Mutating a minibinder against TsaE

The target was the tRNA threonylcarbamoyladenosine biosynthesis protein TsaE, from Bacteria candidate phyla.

Target sequence: MSTDKTLQLSSASFEETEKLGEAIGRQLKGGEVIELTSDLGGGKTTFVRGLARGMGSSDKVASPTFTVSKQYTAGDLRLVHYDFYRLHDPGLLQYELAEFIDDSKIITVVEWADIVHDVLPANRFTLSIKSTGDTSRQITAHVPTSLAYLLSEVS

Starting binder: MSPKEQAIIILDSLVEFHANVEAGKYNVSKEELLKMAKEKVKNAKELLKEIKSKHNSEYVKVLVEESTDIVENIGQIIKMKIELLQ

Backbone model:
């Protein structure tokens, strides 16, 4: 029986936030869609750095805000990271996003997805990073049953 | 004013400039727009460096890193948009 779950996870530091991303990154198979929500300076780039490293990428991770996307290669897999912050119209990016979401070799991470929400599959991992202190975070994950394997190494 | 509020103000200035270029609101030469864009990006980076220099915290380091990435990205988009004006 498929039911979505919401889990609360705590992180005491940006190092812990990166390690959470790394643990999830090791479980990525390709084709996953991750919706990521965080405030400025909240640790979203830190989390994605973990994801990329967990997948086996050595690429340098940077914020994709106001760009087409940032892409990170790990063998046959590719992590594509979008941020639609402050955009009212995704333009041609929505068509690229739709194509990547259907590619079984691509993991798609999307921030500020409201303007492309219709493109996103219902079967997606949603993760919210909320500040609870200078470097501490409360991380809320909404996980469909089909994606529960992403959390198998998360303690 | 907090480091986060300062960073948002810096980013908002560039976002607004981008929107105004897109809307064709500036009645100046393409060359003048490019000069404006370059100066705004330079000033934004300098202001972000000042925030980092005044604060010794991991939070501010991450905040400035992310904000600097955004400034670089939107700066490139703005310059590309201006280059396409004819």
């Amino acid at each position: 029986m498929s039911t979505d779950k919401t889990l609360q996870l705590s992180s005491a530091s940006f190092e812990e936030t990166e390690k959470l991303g790394e643990a999830i990154g090791r479980q990525l198979k390709g084709g996953e869609v991750i919706e990521l929500t965080s405030d400025l300076g909240g640790g979203k780039t830190t989390f994605v750095r973990g994801l990329a490293r967990g997948m086996g990428s050595s690429d340098k991770v940077a914020s994709p805000t106001f760009t087409v996307s940032k892409q990170y290669t790990a063998g046959d897999l590719r992590l594509v990271h979008y941020d639609f912050y402050r955009l009212h119209d995704p333009g041609l990016l929505q068509y690229e996003l739709a194509e990547f979401i259907d590619d079984s070799k691509i993991i798609t991470v999307v921030e500020w997805a409201d303007i492309v929400h219709d493109v996103l599959p219902a079967n997606r991992f949603t993760l919210s990073i909320k500040s609870t202190g200078d470097t501490s975070r409360q991380i809320t994950a909404h996980v469909p049953t089909s994606l529960a394997y992403l959390l198998s190494e998360v303690s | 004013m907090s480091p986060k509020e300062q960073a948002i103000i810096i980013l908002d200035s560039l976002v607004e400039f981008h929107a105004n270029v897109e809307a064709g609101k500036y009645n100046v030469s393409k060359e003048e727009l490019l000069k404006m864009a370059k100066e705004k990006v330079k000033n934004a980076k300098e202001l972000l460096k000042e925030i980092k220099s005044k604060h010794n915290s991991e939070y501010v380091k991450v905040l400035v890193e992310e904000s600097t990435d955004i400034v670089e990205n939107i700066g490139q988009i703005i310059k590309m948009k201006i280059e396409l004006l004819q």

Every structure and binding outcome described here was computed from a model, and none was measured.

1. The first round combined Y59K, V62A, E65A and E66K, and predicted binding was weaker. All four mutations lay on the binder's third helix and made it more positive. Neither the starting design nor the variant docked convincingly, so contacts could not explain the difference. The starting design remained the template.

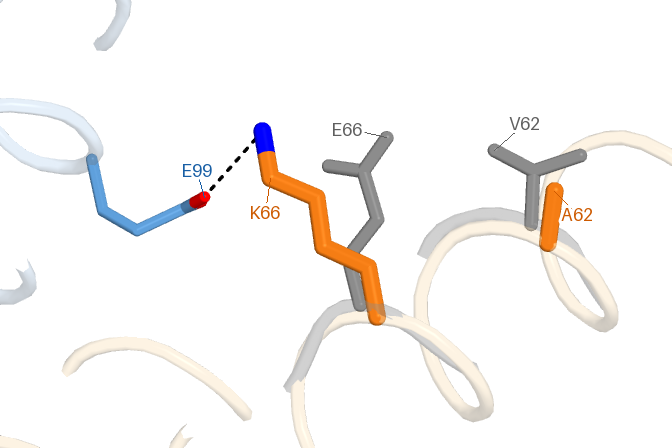
E66K and V62A near target Glu99, with the old binder overlaid on the new pose, old side chains in gray, new ones in orange and target residues in blue. Dashes in these pictures mark polar contacts in a single prediction; the description keeps to bonds found in a majority of the models.

2. I77L, also on the third helix, left predicted binding essentially unchanged. Leucine has the same size and hydrophobic character as isoleucine, with its branch one carbon farther out. The binder still lacked a reliable placement, and the mutation was not kept.

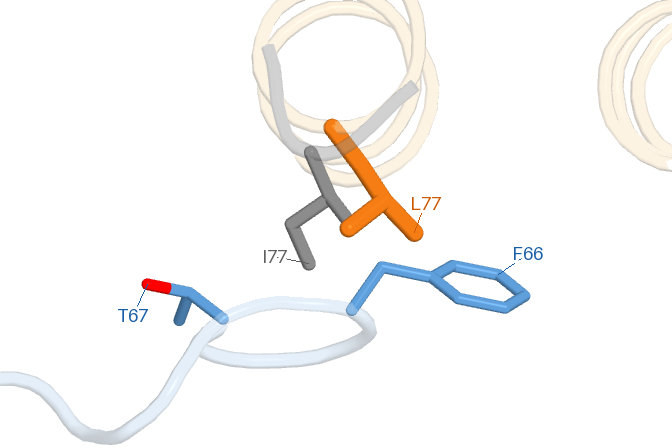
I77L with target Phe66 and Thr67.

3. I74M was expected to enhance affinity greatly. The binder now adopted a credible pose, with its first and third helices against the target. Yet Met74 itself only grazed target Tyr85, too little to account for such a gain. The flexible, unbranched side chain may have helped the surrounding surface settle into place. This design became the template.

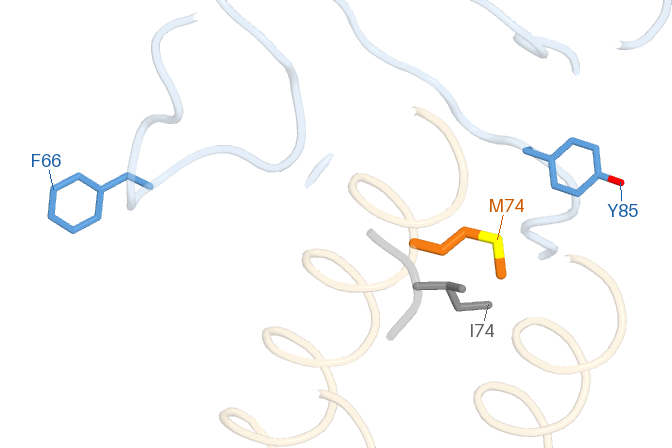
I74M with target Phe66 and Tyr85.

4. On the first helix, I8E was predicted to be tolerated, with no real gain. Ile8 had brushed target Leu40, whereas Glu8 sat near the like charge of target Asp39. Elsewhere, binder Tyr59 picked up packing on target Asp134, and binder Gln76 lost its contact with target Val68. The isoleucine had apparently contributed little, and the template stayed as it was.

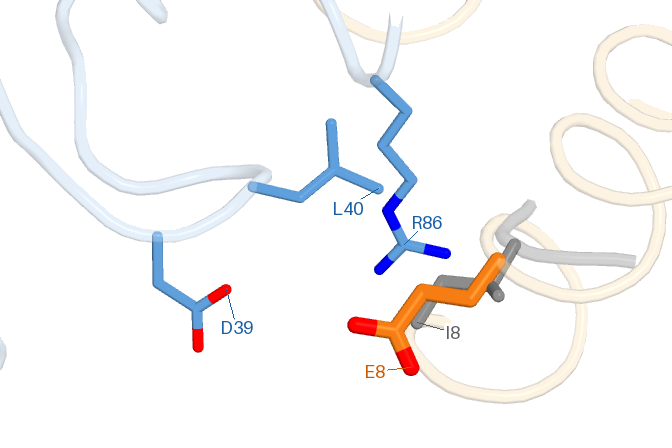
I8E with target Asp39, Leu40 and Arg86.

5. With E58F, E66T, I70R and M80S together, predicted binding was much weaker, and the model could no longer place the binder reliably. In the template, Glu58 had rested on target Phe14 and Thr135, Ile70 on Tyr85, and Met80 on Leu93. Binder Glu66 had hydrogen-bonded to the target backbone from Gly41 through Thr45. Such glycine-rich loops typically cradle an anion with their amide groups, a role for which threonine was probably too short and lacked the charge. The blame could not be assigned to one mutation, and none was kept.

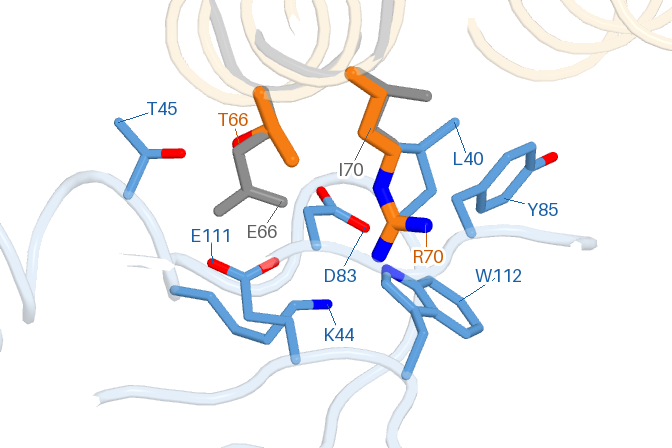
E66T and I70R, overlaid on the template's pose, with target Lys44, Thr45, Asp83 and Tyr85.

6. The set L63E, D69A, N73E and M80P was predicted to be severely damaging, and the defined pose disappeared. Binder Leu63 had packed on target Leu40 and Gly41, and Asp69 had made a hydrogen bond to Thr45 and a salt bridge to Lys70. Binder Asn73 had lain against target Asp83, where a glutamate could be repelled. Proline at 80 removed the side chain that met target Leu93 and may also have distorted the helix. Any of these could have contributed, and all were discarded.

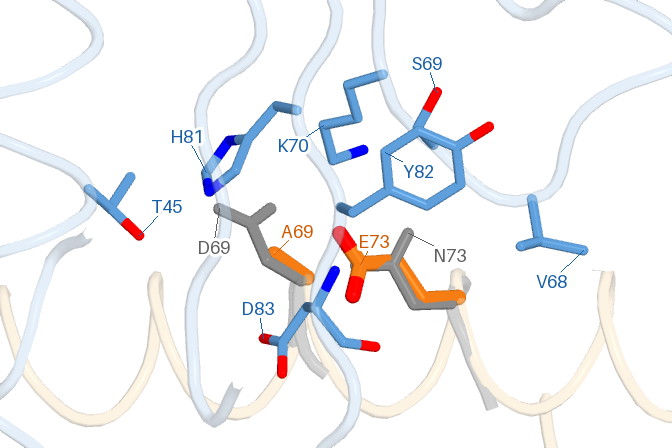
N73E and D69A, overlaid on the template's pose, with target Thr45, Lys70 and Asp83.

7. K4F, E58P, E66A and D69E were jointly expected to reduce affinity sharply. No dependable pose remained. Phenylalanine could not replace the salt bridge from binder Lys4 to target Asp39, and alanine could not supply Glu66's hydrogen bonds to the loop. Proline displaced the glutamate that had packed on target Phe14 and Thr135, while D69E kept the charge that paired with target Lys70 but lengthened its reach. Their separate effects were unresolved, and the template was retained.

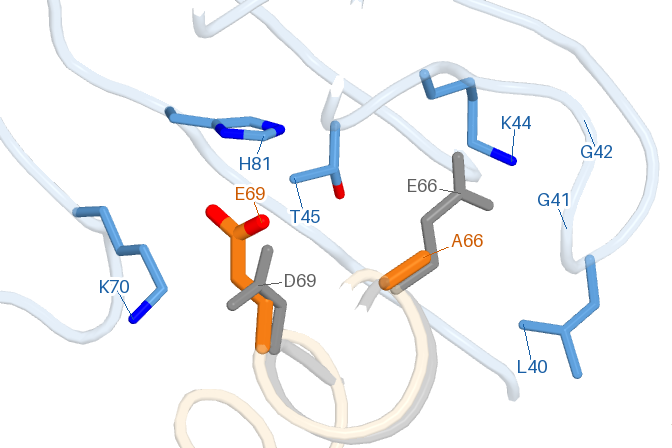
E66A and D69E, overlaid on the template's pose, with target Gly41, Gly42, Lys44, Thr45 and Lys70.

8. Predicted binding was far weaker after K4A, A7M, S67G and L84M, and the binder's placement became uncertain. Lys4's salt bridge to target Asp39 was the only substantial contact among them. Binder Ala7 and Ser67 had just skimmed target Leu40, as Leu84 had Leu92. Methionine at 7 may have crowded Leu40, and glycine may have loosened the third helix, but these were only possibilities. The set was dropped.

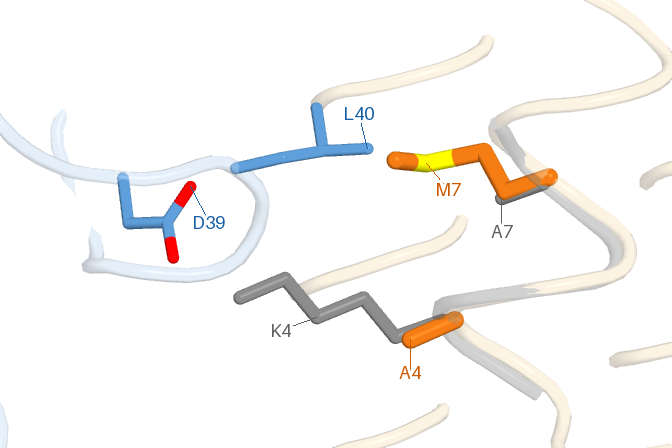
K4A and A7M, overlaid on the template's pose, with target Asp39 and Leu40.

9. This round brought I8E, E22V, I70T and M74I, and predicted binding was stronger. Ile70 had simply packed on target Tyr85; Thr70 kept that contact while packing on and hydrogen-bonding to Asp83, which suited a site that was part aromatic and part acidic. Val22 reached target Asp89, where Glu22 had made no lasting contact. Glu8 exchanged isoleucine's light touch on target Leu40 for a salt bridge with Arg86, although it remained near Asp39.

The restored Ile74 packed on target Tyr85 more fully than methionine had, so Met74 was not essential for docking in this setting. Binder Val15 also gained packing on target Tyr85 and Leu87, and Lys4 on Asp39, while Val62 lost Gly41. The credit belonged to the combination, particularly as I8E alone had been neutral in the same template. All four mutations were carried into the new template.

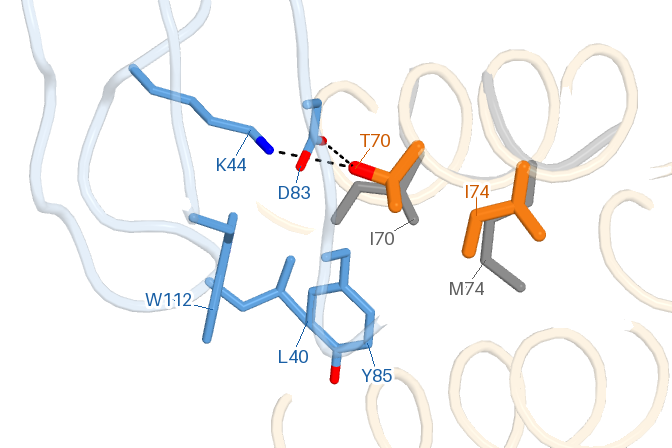
I70T and M74I with target Lys44, Asp83, Tyr85 and Trp112.

10. The single mutation E66M was predicted to be highly damaging. Glu66 had nestled into the target's Gly41 to Thr45 loop and hydrogen-bonded along its backbone; with methionine, no convincing pose was found. Methionine has comparable length but no carboxylate, which suggested that the loop needed charge and hydrogen-bond acceptors as well as a side chain that fitted. Here the loss could be traced to one position, and the template kept Glu66.

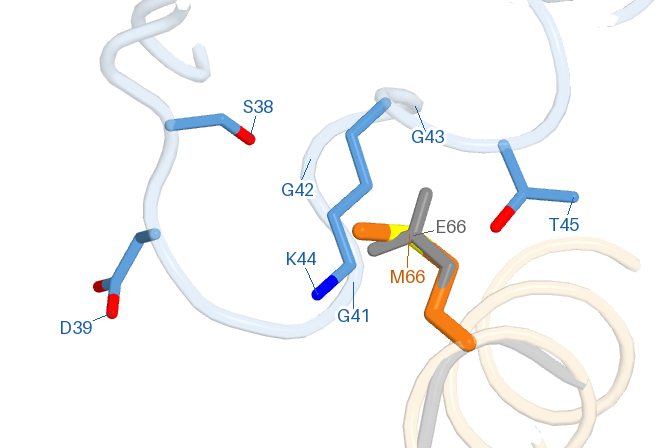
E66M, overlaid on the template's pose, with the target loop from Gly41 to Thr45.

11. D69S made little difference to predicted binding. Asp69 had hydrogen-bonded to target Thr45 and formed a salt bridge with Lys70, on which it also packed. Ser69 made only a hydrogen bond to Lys70, while binder Ile74 gained packing on target Leu87. A small polar group seemed sufficient here, even without the charge. The template was unchanged.

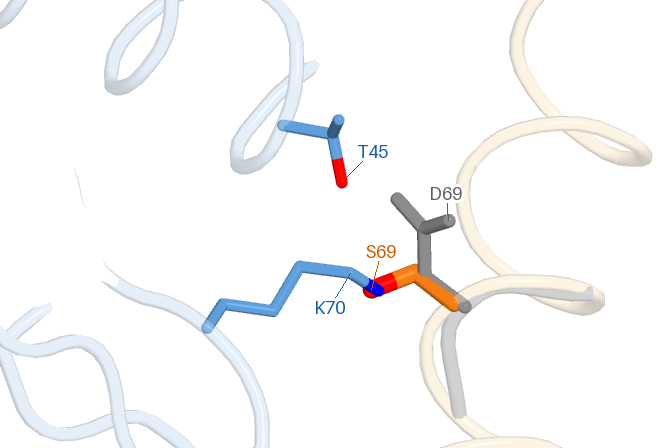
D69S with target Thr45 and Lys70.

12. I74T was predicted to be tolerated, though not advantageous. Ile74 had packed on target Tyr85, whereas the smaller threonine made only a glancing contact with Leu87. A new hydrogen bond from binder Asp12 to target Tyr85 may have compensated. Position 74 thus seemed forgiving in this template, which kept its isoleucine.

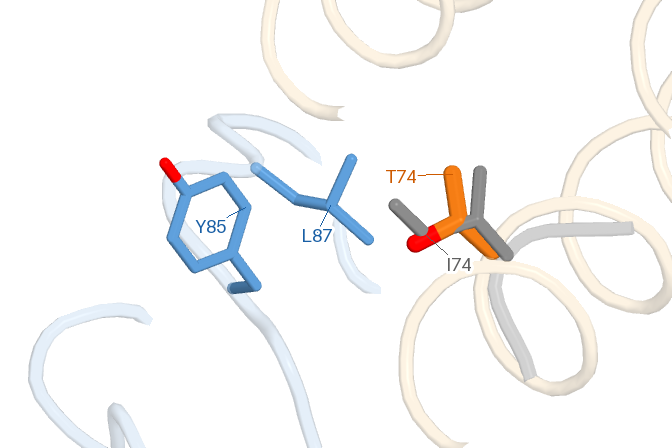
I74T with target Tyr85 and Leu87.

13. Together, E8K, K45P, V62E and I82Y were expected to reduce affinity heavily, and the docking became unreliable. Lysine at 8 might have suited target Asp39, but it forfeited the salt bridge to Arg86. V62E put a charge where valine had packed on target Phe14. Binder Lys45 and Ile82 had no persistent target contacts, though a proline in the second helix or a bulky tyrosine in the third could have disturbed the fold. The cause was not isolated, and the variant was set aside.

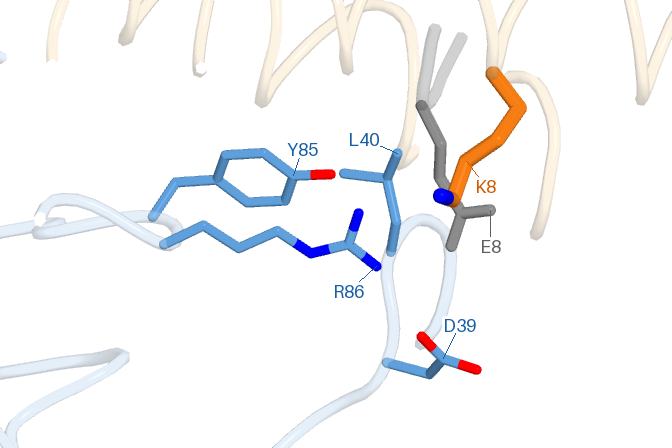
E8K, overlaid on the template's pose, with target Asp39, Leu40, Tyr85 and Arg86.

14. For E58M, L63R, E66R and T70Q, predicted binding was much weaker, with no trustworthy pose. Arginine at 66 offered a positive charge to a loop that had held a carboxylate, and round 10 suggested that losing Glu66 could have been enough. The other mutations replaced the residues that met target Phe14 and Thr135 (Glu58), Leu40 and Gly41 (Leu63), and Asp83 and Tyr85 (Thr70). None was adopted.

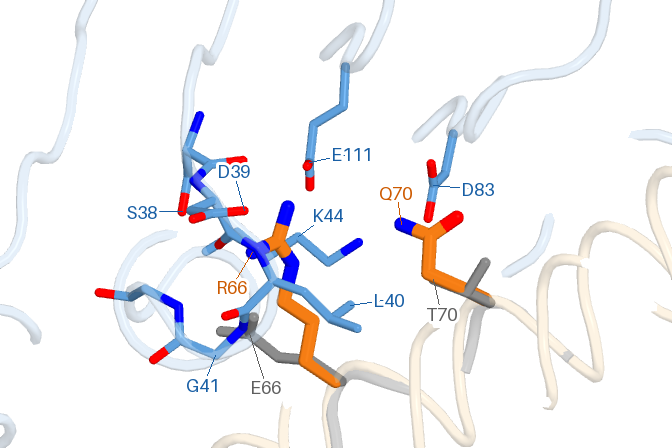
E66R and T70Q, overlaid on the template's pose, with target Gly41, Gly42, Lys44 and Asp83.

15. Y59E left predicted binding about level with the template. Tyr59 had packed on target Gly41, while Glu59 lay against Asp134 despite their like charges. Neither the lost ring nor the nearby negative charge seemed to matter much, and the mutation was not kept.

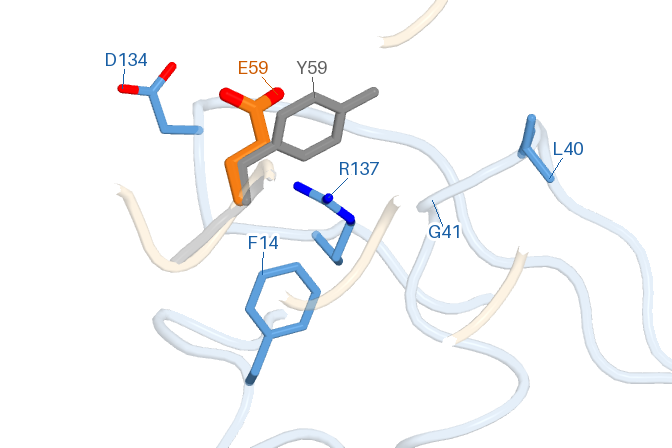
Y59E with target Phe14, Gly41, Asp134 and Arg137.

The best design overall came from round 9. It differed from the start by I8E, E22V and I70T, and its predicted binding was far stronger, with a confidently modeled interface.

Final binder: MSPKEQAEIILDSLVEFHANVVAGKYNVSKEELLKMAKEKVKNAKELLKEIKSKHNSEYVKVLVEESTDTVENIGQIIKMKIELLQ

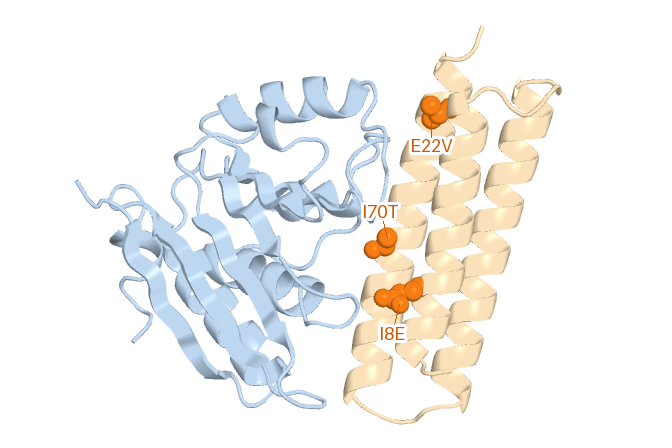
The whole final complex, with the target in pale blue, the binder in pale orange and side chains that differ from the start as orange spheres.

Above all, the predictions favored a glutamate at binder position 66, reaching into the backbone of target Gly41 to Thr45. Along the same helix, the preferred design placed a small hydroxyl-bearing residue, Thr70, between target Asp83 and Tyr85, with Asn73 hydrogen-bonded to the Asp83 backbone. Hydrophobic side chains flanked this polar center: Val62 on target Phe14, Leu63 on Leu40, and Ile77, Met80 and Leu84 across the patch formed by Phe66, Leu87, Leu92 and Leu93.

On the first helix, the favored arrangement had Leu11 and Val15 against target Tyr85 and Val22 against Asp89. Complementary charges completed the interface: binder Lys4 with target Asp39, Glu8 and Asp12 with Arg86, and, on the third helix, Glu65 with Arg49. Most of these contacts were never tested singly, so their individual importance remained uncertain.

The predictions allowed latitude at 59 (tyrosine or glutamate), 69 (aspartate or serine) and 74 (isoleucine or threonine in the final template). They argued most clearly against removing the carboxylate at 66. Helical prolines, charges on hydrophobic contacts and the loss of Lys4 were also disfavored, although that evidence came only from combined mutations.